# Mutating a nanobody against a Streptomycetaceae recombinase family protein

The target is a recombinase family protein from Streptomycetaceae, possibly a single domain of it, and the binder is a nanobody. All structures and binding effects here are computed rather than measured, so they may be mistaken.

Target sequence: MTTRPLAFIYDRHATEDTTVLEMRLKACAKYVSAQGWGFGGWWVDKGDDALTDDRRPAFDILLHTLQATSADHPRVCLVHDFERLSRDDQARRIFTRRILLTGGWGETTRGETTKPGDNKRGLLTTPRAGA

Starting nanobody: QVQLVESGGGLVQAGGSLRLSCAASGLTFSDYPMGWFRQAPGKEREFVAAITWTGVTIYADSVKGRFTISRDNSKNTQYLQMNSLKPEDTAVYYCAAGKYGFGETSYFIDYWGQGTQVTVSS

This is the structural model for those sequences.
């Protein structure tokens, strides 16, 4: 019997004003509920840790948690958008690959995924009205 | 040094209520997600509830609708209001906080309190 996926929510936030962070975390929570997924946790890199691609302690712990979670659970790193991983294309690909190496995958609140074969730009065939 | 100190546990009749408190020192709650776990004798610790530093809450299915997590940042304290208690809620309840994150699994929780006993009699 397949257990429901667990969502491990990631974000980063460099400033004192948390209005946008709160909006993104609420969107992630709404997405988890809509998918019927379980809650794996929140991880947020704040301040200076949000500004670099070289040191993301919350992201590193999230990845470790994905690896430590039983393989019987599908495991999802959920972000509002993939720029939460990095605004830099190369760094974003590295972060994405690190997620895949845990056995989990990345997903956005718009349903975009990093699963092999699923994350093609030209494959946005999912009905927007039914998503 | 971070310290989390729980209080408010005790013996209560089924159907009753208790309010647990967790006061922190060495850590500012407004900066960290936190929550509660519990452990019955012979069982692993299990997730009860969590609250983010922005106030978003999540509950285990077994307590949803009966327990409420909250916090008072001015007192550096979080609370667990437990209503409609059942004998199966009997456990040691632990306050917990994460330095970088907090989740349903206990593997990488950074800070733990000493625990407070809650006993629910029939």
């Amino acid at each position: 019997m397949t257990t429901r996926p667990l969502a491990f929510i990631y974000d980063r936030h460099a400033t004192e004003d948390t209005t946008v962070l709160e909006m993104r975390l609420k969107a992630c929570a709404k997405y988890v509920s809509a998918q019927g997924w379980g809650f794996g946790g929140w991880w947020v890199d704040k301040g200076d840790d949000a500004l670099t691609d070289d040191r993301r302690p919350a992201f590193d712990i999230l990845l470790h948690t994905l690896q430590a979670t039983s393989a019987d659970h599908p495991r999802v790193c959920l972000v509002h958008d993939f720029e939460r991983l990095s605004r830099d294309d190369q760094a974003r690909r590295i972060f994405t690959r690190r997620i895949l190496l845990t056995g989990g995958w990345g997903e956005t609140t718009r349903g975009e995924t990093t699963k092999p074969g699923d994350n093609k730009r030209g494959l946005l065939t999912t009905p927007r009205a039914g998503a | 040094q971070v310290q989390l100190v729980e209080s408010g546990g005790g013996l209560v009749q089924a159907g009753g209520s208790l309010r647990l408190s967790c006061a922190a020192s060495g850590l500012t709650f407004s900066d960290y997600p936190m929550g509660w776990f519990r452990q019955a004798p012979g069982k692993e610790r299990e997730f009860v509830a969590a609250i983010t530093w922005t106030g978003v809450t999540i509950y285990a299915d077994s307590v949803k609708g009966r327990f409420t997590i909250s916090r008072d940042n001015s007192k550096n304290t979080q609370y667990l209001q437990m209503n409609s208690l059942k004998p199966e809620d009997t456990a040691v309840y632990y306050c917990a906080a994460g330095k970088y994150g907090f989740g349903e699994t206990s593997y990488f929780i950074d800070y733990w309190g000493q625990g407070t006993q809650v006993t629910v009699s029939s």

Residues are numbered sequentially along each chain, without an antibody numbering scheme. The starting design sits over a target strand that carries Trp42. From the nanobody's CDR2 loop, Ala50, Thr52 and Ile58 pack on this tryptophan, while Trp53 lies against the target's Leu21, Val44 and Lys46. CDR3 forms backbone hydrogen bonds with the target's Gly40, Trp42 and Val44, and rests Tyr100 and Phe108 on the helix bearing target Ile61. In the nanobody's framework, Asp61 forms a salt bridge with target Arg4.

1. The first trial, A50V, enlarges a CDR2 alanine that packs on target Trp42. For this variant, predicted affinity falls relative to the starting design. No reliable pose emerges, so the new contacts are unknown. One possibility is that valine's branched side chain needs more room than the tryptophan leaves.

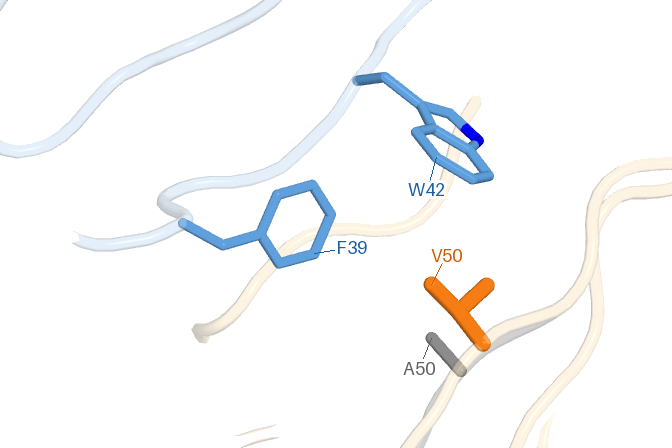
A50V beside target Phe39 and Trp42, with the old side chain in gray, the new one in orange and the target's residues in blue. The close-ups each come from a single predicted structure, whose polar contacts are dashed; the text counts only contacts that most of the models share.

2. I58L rearranges the branching of a CDR2 side chain that lies on the target's Phe39 and Trp42. The variant is expected to equal the starting design in binding. Leucine packs on the same rings, suggesting that isoleucine's exact shape is unimportant here. Ile58 stays.

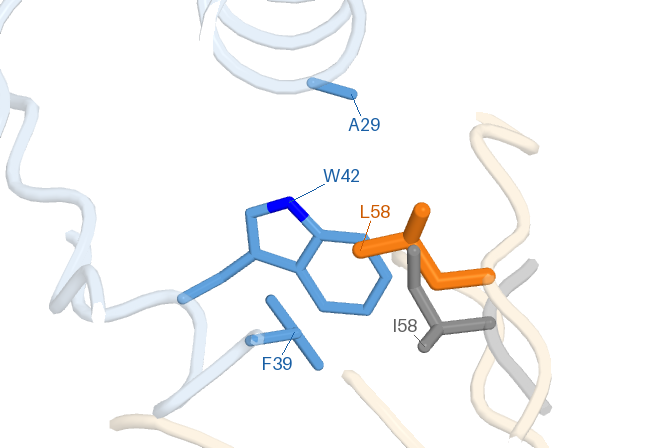
I58L with target Ala29, Phe39 and Trp42.

3. Y32A removes a CDR1 ring that only grazes target Lys46. Judged against the starting design, it confers no real change in predicted binding. Alanine also grazes the lysine, while the nanobody's Asp31 gains a salt bridge to it and Val56 settles on target Leu25. The ring seems to contribute little, but the mutation is not kept.

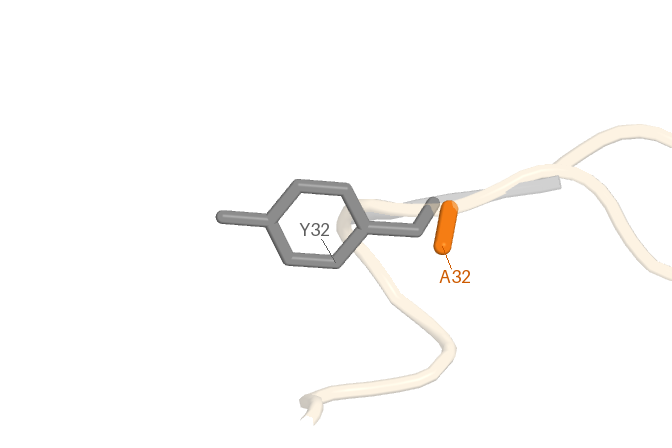
Y32A, with no target residue near enough to be drawn.

4. V56T swaps a methyl group for a hydroxyl at a CDR2 position in light contact with target Lys26 and Trp42. Predicted affinity is maintained. Threonine brushes the same residues and target Ala29, and such loose contact probably explains why either polarity is tolerated. The starting design remains the best design so far.

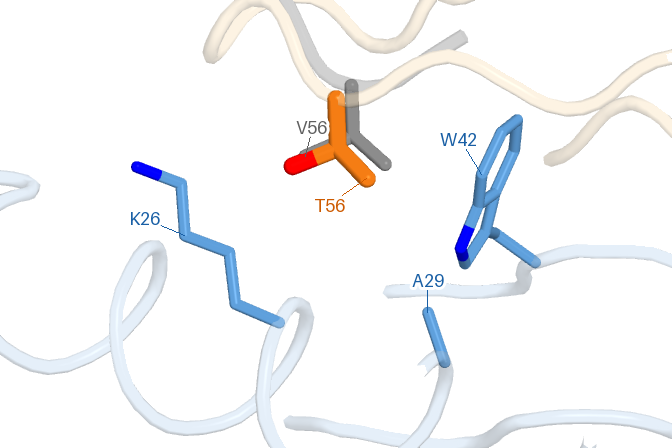
V56T with target Lys26, Ala29 and Trp42.

5. Y107M puts a flexible side chain in place of a CDR3 tyrosine that packs on target Ala68. In the model, this makes binding essentially no different. Methionine only skims the target's His64, Thr65 and Ala68, while the nanobody's Val56 and Ile58 gain packing on the helix running through target Leu25. The tyrosine's contact may be minor, or those gains may offset its loss. Tyr107 stays.

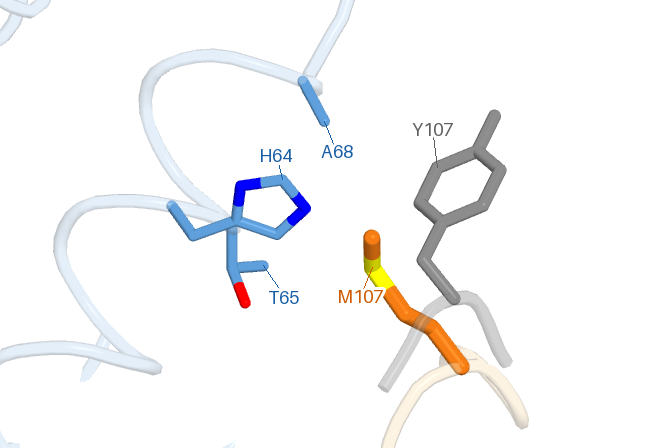
Y107M with target His64, Thr65 and Ala68.

6. I58Q brings a polar amide to the CDR2 position that packs on target Phe39 and Trp42. From what the model says, it likely enhances binding. Glutamine packs on the same rings, so the contacts alone do not explain the gain. Perhaps its methylene groups preserve the packing while its tip suits a partly exposed site better than isoleucine or leucine does. I58Q is carried forward in the best design so far.

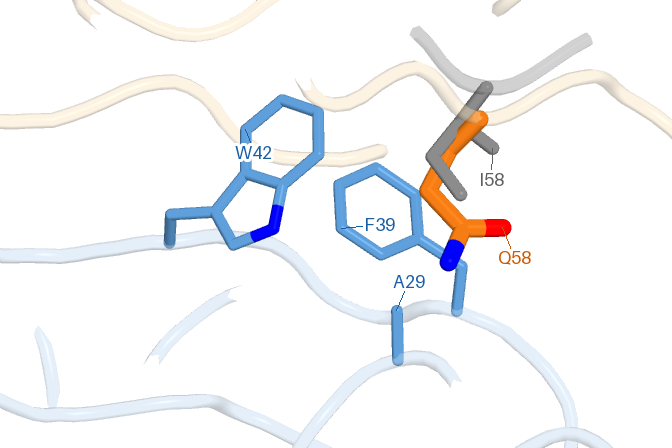
I58Q with target Ala29, Phe39 and Trp42.

7. D31N removes the charge from a CDR1 aspartate that has a backbone hydrogen bond to target Lys46. Predicted affinity stays level with the best design so far. Asparagine retains the bond, which suggests that the negative charge is dispensable in this design. The mutation is not adopted.

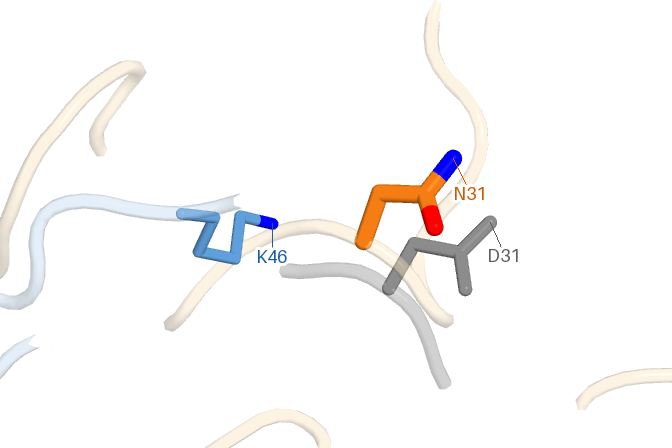
D31N with target Lys46.

8. G103R adds a long, charged side chain to a CDR3 glycine that lightly touches target Gly40, Gly41 and Trp43. The variant is expected to bind about as well as the best design so far. Arginine packs on the target's Phe8, Gly40 and Thr65 and hydrogen-bonds to its Thr69. However, the nanobody's Tyr100 and Glu104 lose their backbone pairing with target Val44 and Gly40. Gains and losses plausibly cancel, and Gly103 stays.

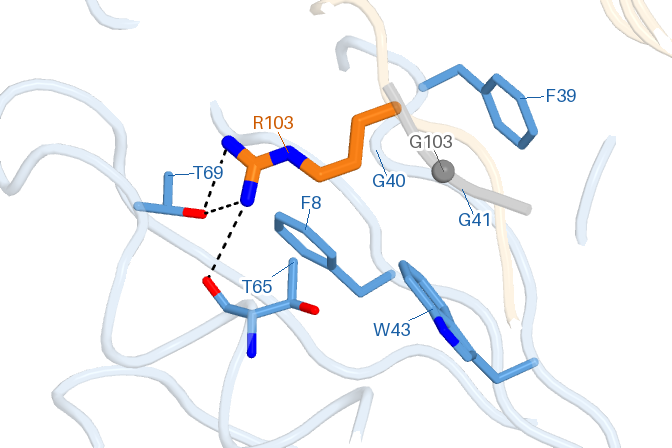
G103R with target Phe8, Phe39, Gly40, Gly41, Trp43, Thr65 and Thr69.

9. G101K places a lysine at another CDR3 glycine, this one just touching target Trp42 and Trp43. Judged against the best design so far, it confers greatly diminished binding in the prediction. The model finds no trustworthy pose. The loop may pass too close to the target strand to fit a large side chain, or may need a backbone shape that favors glycine. Gly101 stays.

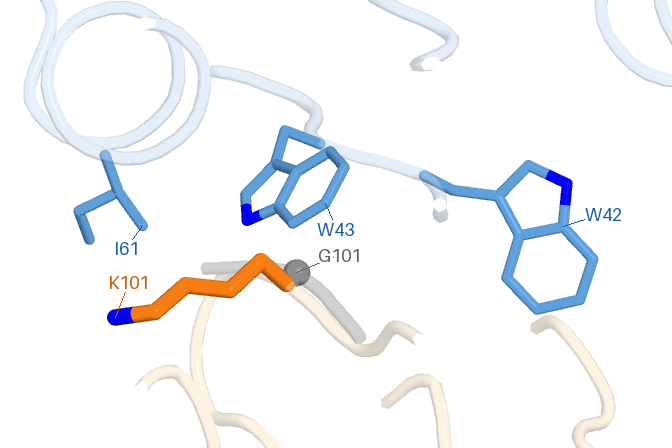
G101K, laid onto the earlier design's pose, with target Trp42, Trp43 and Ile61.

10. F102G strips the ring from a CDR3 residue whose backbone hydrogen-bonds to that of target Trp42. With the best design so far as reference, predicted affinity increases. Gly102 makes only faint contact with target Gly40 and Gly41, but its neighbors rearrange. The nanobody's Gly101 now pairs with the Trp42 backbone, and its Glu104 trades pairing with target Gly40 for Phe39 and forms a salt bridge with target Arg4. Its Tyr100 gives up target Val44 and Pro57 and packs on Trp43, while its Pro33 and Trp53 gain packing on target Trp42 and Leu21, respectively. Glycine's flexibility probably lets the loop settle more favorably along the strand. F102G joins I58Q in the best design so far.

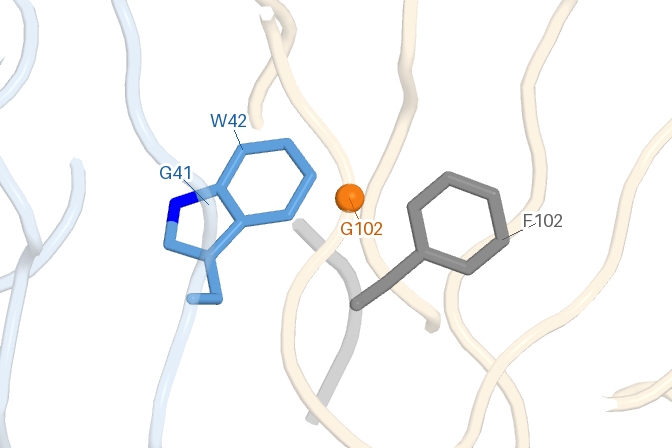
F102G with target Gly41 and Trp42.

11. A50M tries a long, unbranched side chain at the CDR2 alanine resting on target Trp42. It makes predicted binding much weaker. Methionine reaches target Phe39 as well as Trp42, but the nanobody loses the packing of Pro33 on Trp42, that of Tyr100 on Trp43, and the salt bridge from Asp61 to Arg4. Together with the valine result, this suggests that extra bulk here displaces the binder. Ala50 stays.

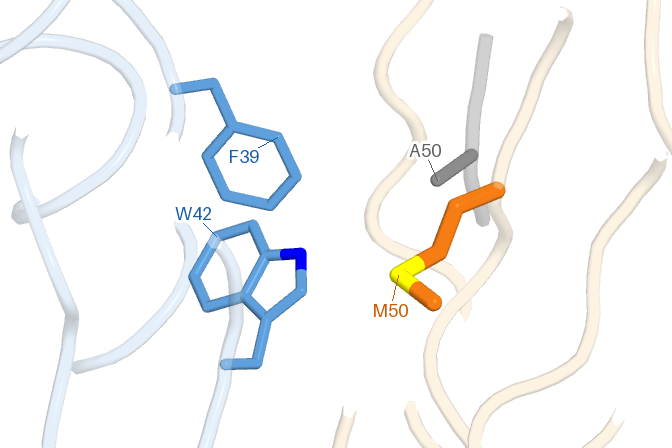
A50M with target Phe39 and Trp42.

12. E104R reverses the charge of the CDR3 glutamate that forms a salt bridge with target Arg4, packs on Leu6 and pairs with the Phe39 backbone. The model indicates that it likely diminishes binding by a wide margin. Arginine still packs on target Leu6, but the salt bridge is gone and the loop slips back to its earlier pairing with target Gly40 and Val44. Replacing attraction to Arg4 with repulsion is the likely cause. Glu104 stays.

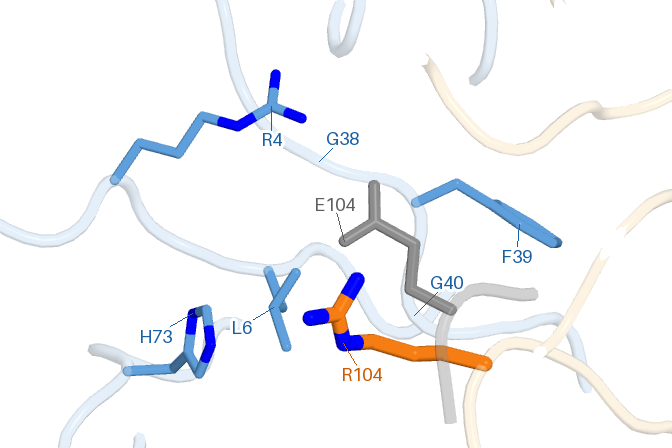
E104R with target Arg4, Leu6, Gly38, Phe39, Gly40 and His73.

13. T52F introduces a ring at a CDR2 threonine that packs on target Trp42. Relative to the best design so far, computed affinity falls sharply. Phenylalanine touches target Leu25 and Val44 as well as Trp42, yet the nanobody's Pro33 leaves Trp42 and its Asp61 loses the salt bridge to Arg4. The ring may act as a wedge, gaining local contact at the cost of the overall fit. Thr52 stays.

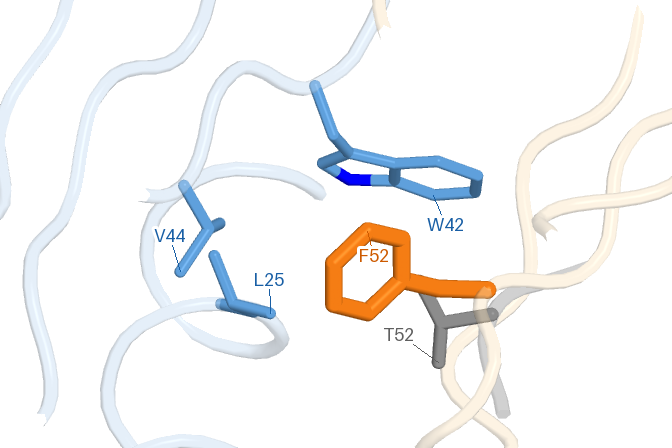
T52F with target Leu25, Trp42 and Val44.

14. D31T changes the CDR1 aspartate, which by now only brushes target Lys46. The variant is expected to fall far short of the best design so far. Threonine makes a backbone hydrogen bond to Lys46, but the nanobody's Trp53, Tyr100 and Glu104 lose their hold on target Leu21, Trp43 and Arg4, respectively. The local contacts do not explain so large a drop. Since asparagine was tolerated, albeit in an earlier design, threonine's branched shape may matter more than the lost charge. Asp31 stays.

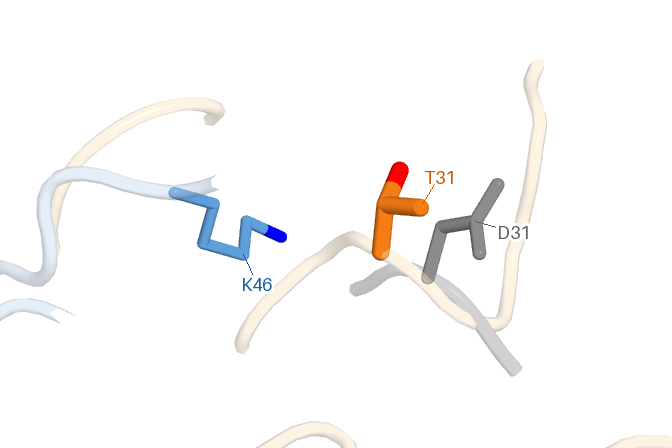
D31T with target Lys46.

15. G101Y adds an aromatic side chain to the CDR3 glycine that now pairs with the backbone of target Trp42. Against the best design so far, it confers much poorer predicted binding. The hydrogen bond survives, so the contacts offer no clear explanation. As with lysine, crowding or backbone strain is a reasonable guess, and the glycine is retained.

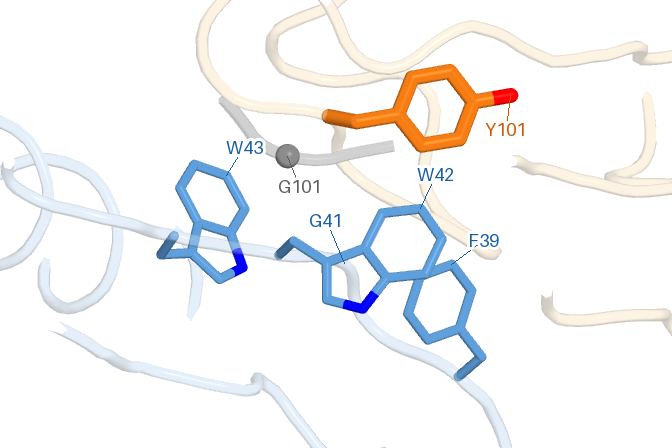
G101Y with target Phe39, Gly41, Trp42 and Trp43.

16. P33I replaces a CDR1 proline that packs on target Trp42. Predicted affinity decreases relative to the best design so far. Isoleucine still contacts the tryptophan, but CDR3 returns to its earlier backbone pairing, and the nanobody's Tyr100 and Glu104 lose their contacts with target Trp43 and Arg4. Proline's compact, rigid ring may help hold the loops in place, and it stays.

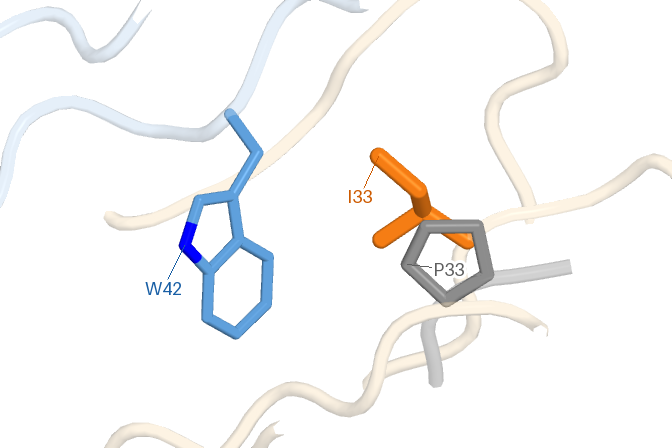
P33I with target Trp42.

17. Y100H puts a smaller, more polar ring at the CDR3 position that packs on target Trp43, Ala58 and Ile61. In the model, this makes binding far weaker. Histidine keeps the packing on Ala58 and Ile61 but meets Trp43 through a backbone hydrogen bond instead, and the nanobody's Gly101 loses its pairing with target Trp42. This hydrophobic patch probably suits tyrosine's broader ring better, and Tyr100 stays.

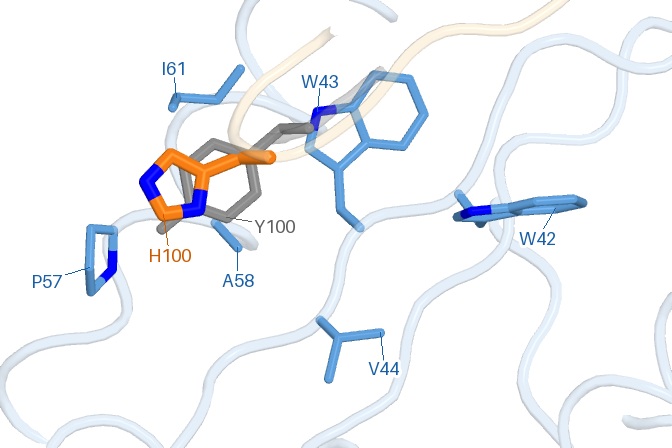
Y100H with target Trp42, Trp43, Val44, Pro57, Ala58 and Ile61.

The best design overall carries I58Q and F102G. It is predicted to bind far better than the starting design, although confidence in its modelled interface is only moderate.

Final nanobody: QVQLVESGGGLVQAGGSLRLSCAASGLTFSDYPMGWFRQAPGKEREFVAAITWTGVTQYADSVKGRFTISRDNSKNTQYLQMNSLKPEDTAVYYCAAGKYGGGETSYFIDYWGQGTQVTVSS

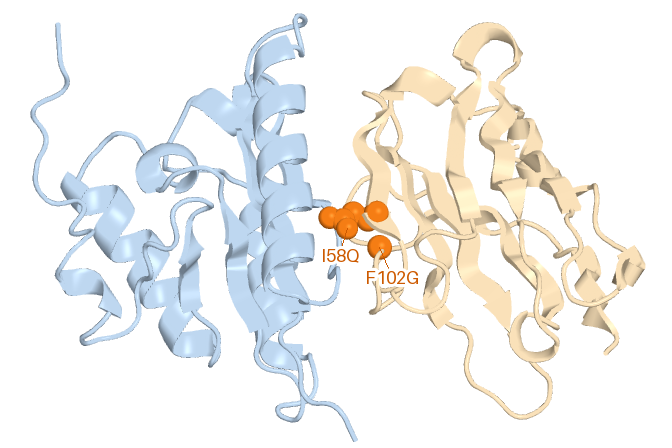
The whole final complex, with the target in pale blue, the binder in pale orange and the changes from I58Q and F102G as orange spheres.

For this target, the predictions favor a close fit around its Trp42, made by compact binder residues: Pro33, Ala50 and Thr52. Beside them, glutamine is preferred to isoleucine or leucine at position 58, where it lies against target Ala29, Phe39 and Trp42. In CDR3, they favor glycines at 101 and 102 along the target strand, tyrosine at 100 on target Trp43, Ala58 and Ile61, and glutamate at 104, which joins the binder's Asp61 in engaging target Arg4. The binder's Trp53 and Phe108 add hydrophobic contacts, though neither is tested here.

Binder positions 32, 56, 103 and 107 tolerate the mutations tried, with no predicted gain. The predictions argue against added bulk at 50, 52 or 101, positive charge at 104, histidine at 100, isoleucine at 33 and threonine at 31. Above all, they favor preserving the fit of the whole interface over adding contacts at a single side chain.